Researcher: The target is a BFN domain-containing protein from Lactobacillaceae: MKQVAGTILSIDDGTPSFLVTVDQATGKYGFFNTTVSEDKTALASVLDELHNDLAIDLESLRLSELTTCELDAENISLFVFDHVQVDASLESKASAHGLAFVQGNKLHELFHDVKFDAAPVFD

The starting design is a 65-residue minibinder: SRMRRLVREVLEIVRELLNAGILVTRETVERLIDGKGGEGSEEFFRRLREEAAKDPELREVFRRI

The predicted pose of the binder on its target:
């Protein structure tokens, strides 16, 4: 099955945070990922999951960058979105799905395999 | 050709962003080109506009960016 990854960049007072998965057993971070459905594109699959799980208003999103990341020894597309306001409601929904917004300075290991041209850590 | 394939891939993503209601700007397209290993030259944009002209919705997007 083809897979696709996504993340959301949020900047709060100059501090970037990213939506990531948190492995409960290891505490390691990963990118949100989903299987590309037979009747959907990779982008549609990611957007549907963000909307369905987190109630994100898709019309408010912007695509900041398209890059690649590694999942299970394969390079897959990574869609980086931004223009999301992170509040307590969103953080609660994310937590219910094993997701969290984590400051970029805690994610250097995750980012080793990713090329970010618009990396917000350089703001 | 590789150029023609990249043009079609970029336009497919642009169409999907439009279907989702996501704003598409010139910078959005430049980021897509870079992510696909292309170079966001004026020649590449000219080819994008030529191919986009076949679809009225895409044509309008590329006319304004």
């Amino acid at each position: 099955m083809k897979q696709v990854a996504g993340t959301i960049l949020s900047i709060d007072d100059g501090t970037p945070s990213f939506l990531v998965t948190v492995d409960q057993a290891t505490g390691k971070y990963g990118f949100f990922n989903t299987t590309v459905s037979e009747d959907k594109t990779a982008l549609a699959s990611v957007l549907d999951e963000l909307h369905n799980d987190l109630a994100i208003d898709l019309e408010s999103l912007r695509l900041s960058e398209l890059t690649t990341c590694e999942l299970d020894a394969e390079n897959i597309s990574l869609f980086v979105f931004d223009h999301v306001q992170v509040d307590a409601s969103l953080e609660s929904k994310a937590s219910a799905h094993g997701l969290a917004f984590v400051q970029g300075n805690k994610l250097h290991e995750l980012f080793h395999d990713v090329k970010f041209d618009a990396a917000p850590v350089f703001d | 050709s590789r150029m023609r394939r990249l043009v079609r891939e970029v336009l497919e993503i642009v169409r999907e962003l439009l279907n989702a209601g996501i704003l598409v700007t010139r910078e959005t397209v430049e980021r897509l080109i870079d992510g696909k290993g292309g170079e966001g030259s004026e020649e590449f944009f000219r080819r994008l506009r030529e191919e986009a002209a076949k679809d009225p919705e895409l044509r309008e997007v590329f006319r304004r960016i």

How does it sit on the target?

Modeller: All structures and outcomes here come from computation, not from measurements of affinity. On the binder's first helix, E16 lies against target T41 and L43, and L17 against target L43 and L63. In the following loop, I22 meets target L47, L61 and R62, and L23 rests on that same arginine. The second helix puts T28 on target L63, R31 on target S64, E65 and A118, and L32 on target L63 and L66. Binder D34 sits near a like charge, target D117.

Researcher: What does L23T do in the binder's loop?

Modeller: It is predicted to destabilize the complex. Leucine lies against target R62, whereas the threonine variant cannot be placed reliably. A shorter, more polar side chain may cover the arginine's hydrocarbon stem less well.

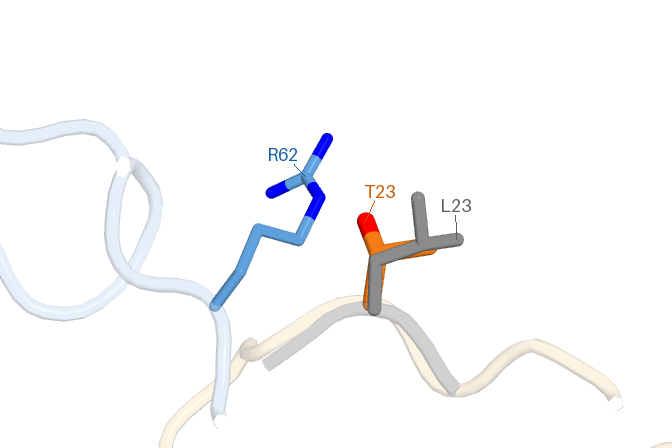
L23T beside target R62, with the old side chain in gray, the new one in orange and target residues in blue. Throughout, dashed lines are the polar contacts of just the one model drawn; the description keeps to bonds found in a majority of the models.

Researcher: And E12T, on the first helix?

Modeller: Predicted binding is essentially unchanged. Glutamate only grazes target T41 and threonine makes no lasting contact, so little seems to be at stake. The start remains the working design.

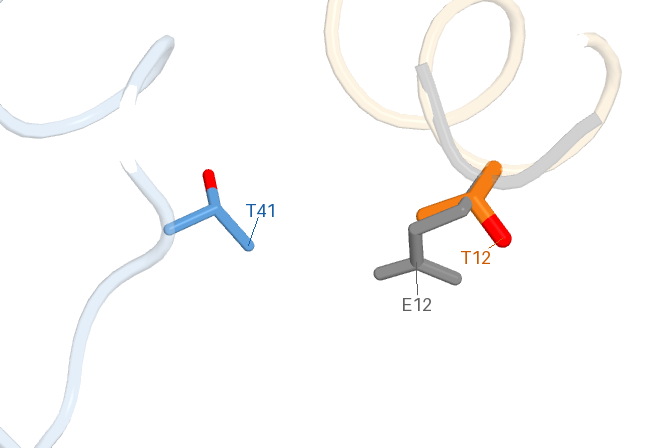
E12T near target T41.

Researcher: What about D34Y, on the second helix?

Modeller: That is expected to hurt. It removes the negative charge near target D117, but the binder's placement becomes uncertain. Perhaps an aromatic ring suits this charged patch poorly.

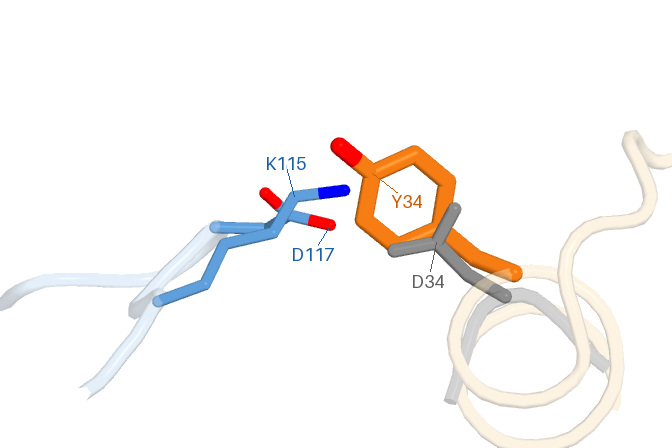
D34Y laid onto the working design's pose, with target K115 and D117.

Researcher: Suppose T28F and R31W go in together.

Modeller: Predicted binding is greatly reduced. The original residues meet target L63 and the patch around target S64 and E65; with two large rings, no dependable arrangement emerges. Crowding against the target strand is plausible, though either mutation could be responsible.

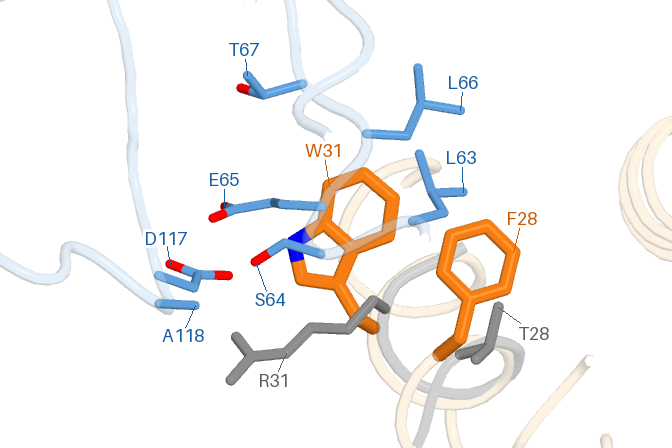
T28F and R31W laid onto the working design's pose, with target residues including L63, S64, E65 and A118.

Researcher: How about L23P with G40P?

Modeller: The pair is predicted to destabilize the complex. It replaces the leucine on target R62 and a loop glycine with no steady target contact, leaving the binding mode unresolved. Proline restricts the backbone, so either loop might be distorted.

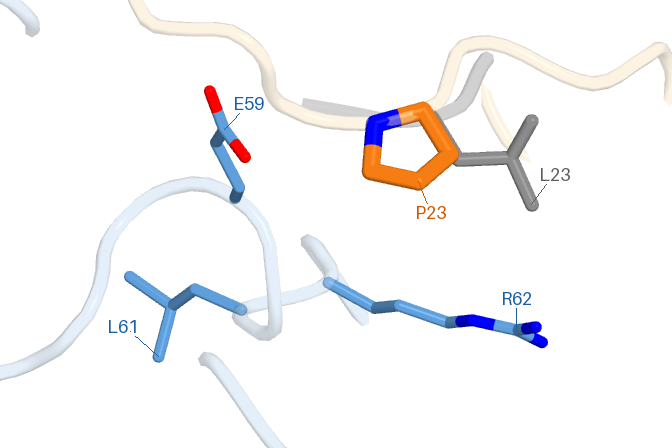
L23P with target E59, L61 and R62.

Researcher: And L23E with G38A?

Modeller: That is expected to hurt badly. Glutamate could in principle pair with target R62, but there is no trustworthy structure to support this. Binder G38 has no steady target contact, though alanine could affect its loop, so the effects cannot be separated.

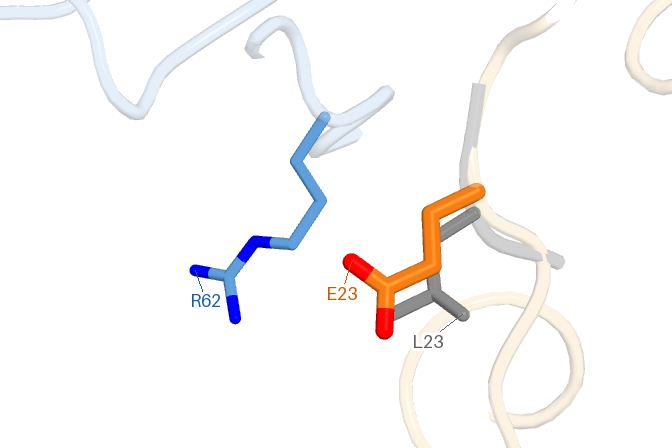
L23E beside target R62.

Researcher: What happens with E16D on the first helix?

Modeller: Predicted binding is greatly improved. Aspartate keeps the packing against target T41 and L43 and adds a hydrogen bond to that threonine. Binder I13 now also meets target L43, and binder A20 meets target L58. Being one methylene shorter, the side chain probably positions its carboxylate better and lets the helix settle closer. E16D joins the working design.

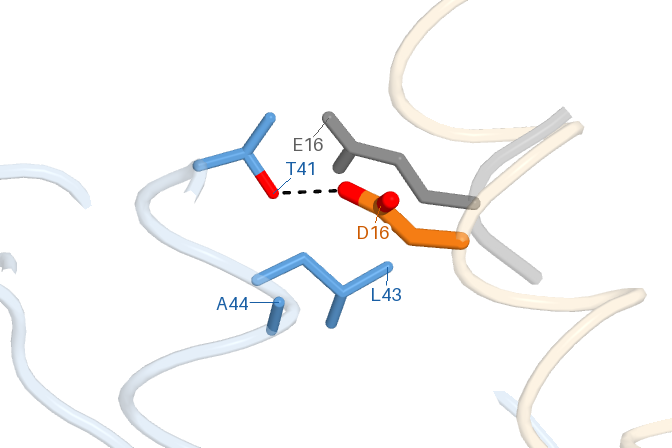
E16D with target T41, L43 and A44.

Researcher: From there, what do D16V and A20R do?

Modeller: They are predicted to destabilize the complex severely, and no reliable pose remains. Valine cannot make aspartate's hydrogen bond to target T41, and arginine puts a long, charged chain where alanine meets target L58. Either could explain the loss.

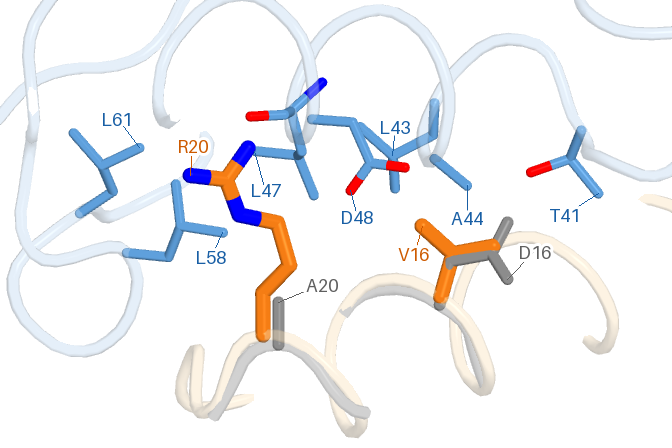
D16V and A20R laid onto the working design's pose, with target residues including T41, L43 and L58.

Researcher: What about reversing a charge with D34R?

Modeller: Predicted binding stays about the same. A salt bridge to target D117 replaces the like-charge pairing, but binder R31 loses its packing against target E65 and A118. These changes may offset each other. The working design keeps D34.

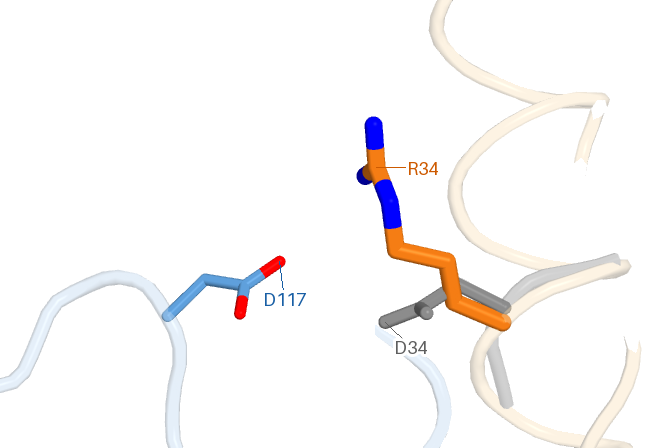
D34R beside target D117.

Researcher: And L32A, on the second helix?

Modeller: It is predicted to stabilize the complex. Leucine contacts target L63 and L66, while alanine only brushes the latter. Binder R31, however, trades its packing on target E65 and A118 for a salt bridge to that glutamate and packing on target S64. Less bulk may let the helix sit more favorably along the strand. L32A is carried forward.

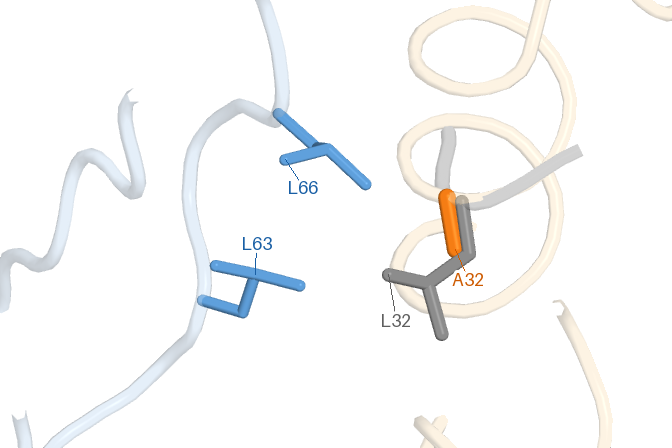
L32A with target L63 and L66.

Researcher: What does G21H do in the loop?

Modeller: Predicted binding is sharply reduced. Histidine rests against target E59, which glycine hardly reaches, but the binder shifts and its I13 loses contact with target L43. The loop may need glycine's small size or backbone freedom.

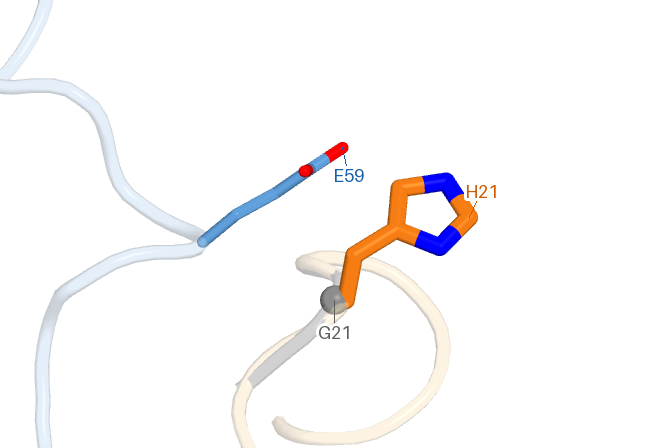
G21H beside target E59.

Researcher: And E12S together with G21Q?

Modeller: They are expected to hurt considerably. In the working design, E12 now lies against target T41, which serine only skims. Glutamine, like glycine, scarcely touches target E59. Those small differences do not explain so large a loss; a backbone preference for glycine would fit both variants at position 21.

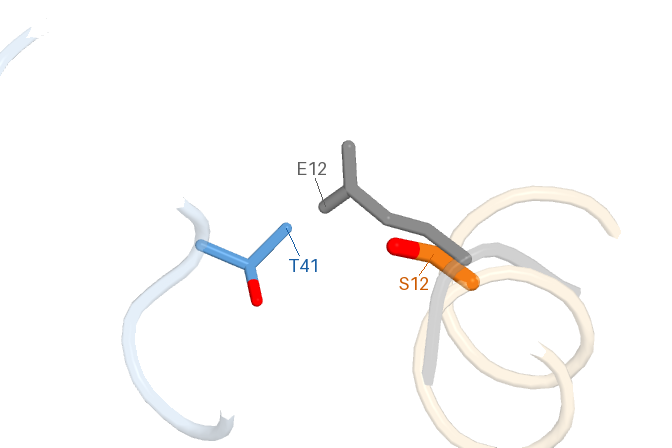
E12S near target T41.

Researcher: How do L6Q and R31K fare?

Modeller: Together they are expected to help. Lysine keeps the salt bridge to target E65 and packs against it, giving up arginine's packing and backbone hydrogen bond at target S64. Position 6, on the first helix, has no steady target contact either way. The contacts do not clearly explain the gain, and neither mutation can be credited alone. Both enter the working design.

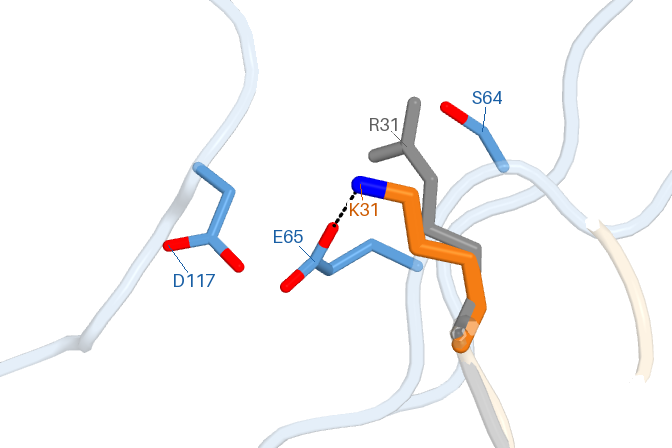
R31K with target S64, E65 and D117.

Researcher: What about L23F with D34G?

Modeller: This variant is predicted to destabilize the complex strongly. Phenylalanine still rests on target R62. In the working design, D34 forms a salt bridge with target K115 despite lying near target E65 and D117. Glycine loses that bridge, and binder K36 comes off target L66. Glycine may also loosen the helix, but phenylalanine could share the blame.

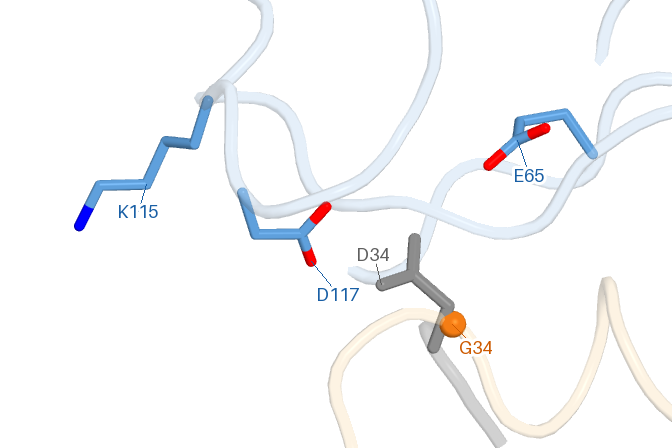
D34G with target E65, K115 and D117.

Researcher: And I22L, in the loop?

Modeller: Predicted binding is much reduced. Leucine keeps isoleucine's contacts with target L47 and L61 and adds target L58, R62 and F81. Yet binder A20 loses target L58, and binder T28 loses target L63. The different branching seems to gain local contacts at the expense of both flanking helices.

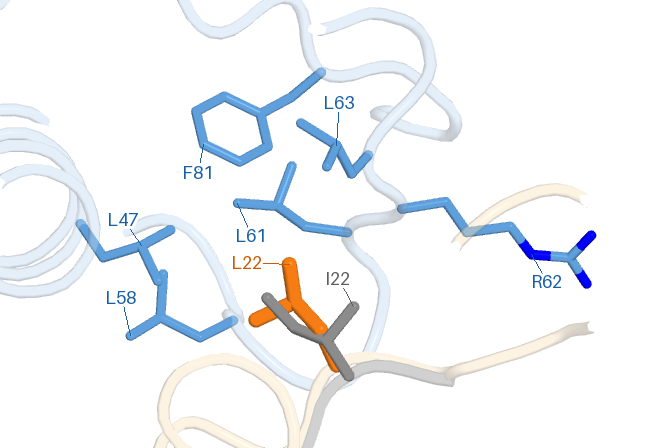
I22L among target L47, L58, L61, R62, L63 and F81.

Researcher: What if D34R is combined with E39R?

Modeller: Predicted binding is about level with the working design. Neither arginine holds a target contact, and binder E39, in a loop, has none to lose. The bridge from position 34 to target K115 disappears, while binder K31 swaps its bridge to target E65 for packing and a backbone hydrogen bond at target S64, which may compensate. Neither mutation is kept.

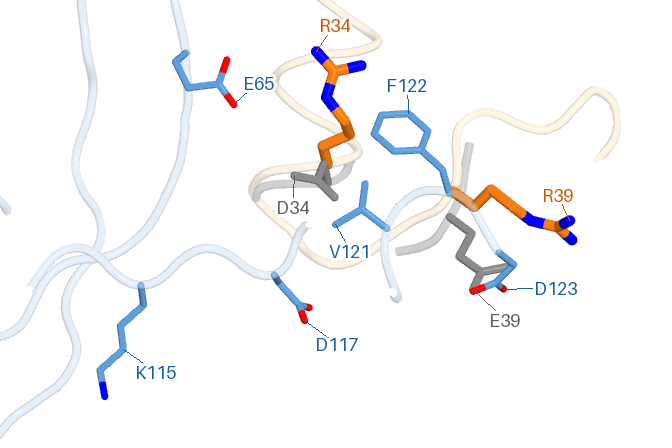
D34R and E39R with target residues including E65, K115 and D117.

Researcher: What does A32G do?

Modeller: It is expected to hurt substantially. Alanine only just reaches target L66, yet with glycine the binder has no convincing placement. Since alanine also outperforms leucine, this position probably needs a small residue that still supports a helix.

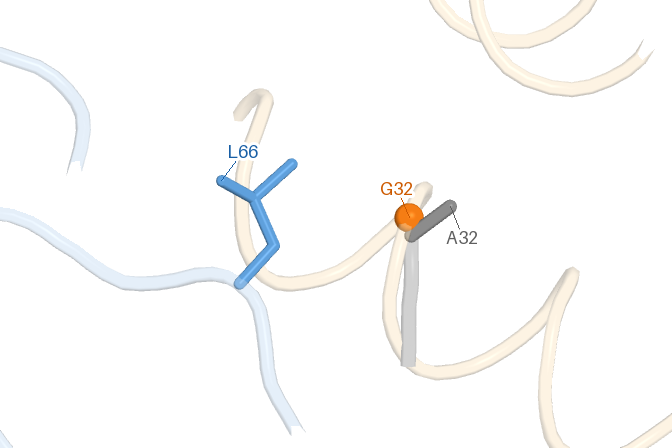
A32G beside target L66.

Researcher: And A20L with D34G?

Modeller: Predicted binding is steeply reduced, and the arrangement of the complex is uncertain. Leucine may be too large where alanine meets target L58, while glycine cannot bridge to target K115 and may weaken the second helix. No variant tests either mutation alone.

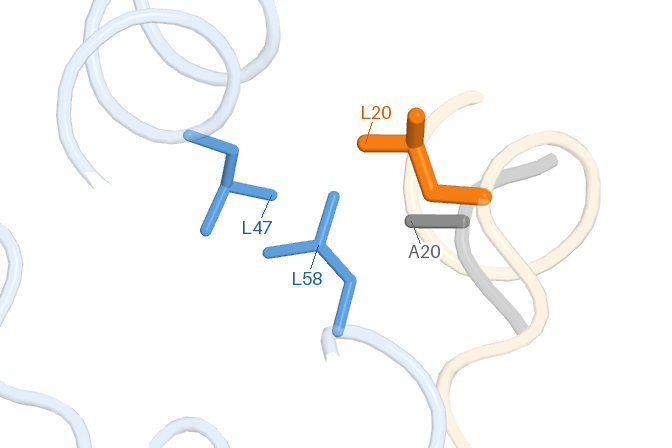
A20L with target L47 and L58.

Researcher: Which design ranks highest overall?

Modeller: The one carrying L6Q, E16D, R31K and L32A, with predicted binding greatly improved over the start: SRMRRQVREVLEIVRDLLNAGILVTRETVEKAIDGKGGEGSEEFFRRLREEAAKDPELREVFRRI

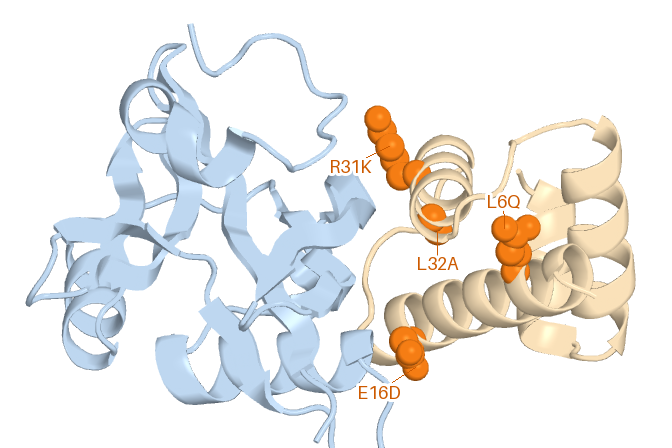
The whole final complex, with the target in pale blue, the binder in pale orange and side chains that differ from the start as orange spheres.

Researcher: So what does this target want from a binder?

Modeller: The predictions favor closely fitted cover for its leucines: binder I13 and L17 on target L43, A20 on target L58, I22 on target L47 and L61, L17 and T28 on target L63, and K36 on target L66. Around these, they favor a short acid at binder position 16 to hydrogen-bond with target T41, leucine at 23 against target R62, and a positive side chain at 31 facing target E65. Binder position 21 does best as glycine and 32 as alanine, while 34 accepts aspartate or arginine.

They argue against histidine at 21, leucine at 22, threonine at 23, leucine or glycine at 32, and tyrosine at 34. Large residues at 20, aromatics at 28 and 31, and glycine at 34 also look unfavorable, though only from paired mutations. Above all, the predictions favor side chains that keep both helices seated over those that add a contact while dislodging their neighbors.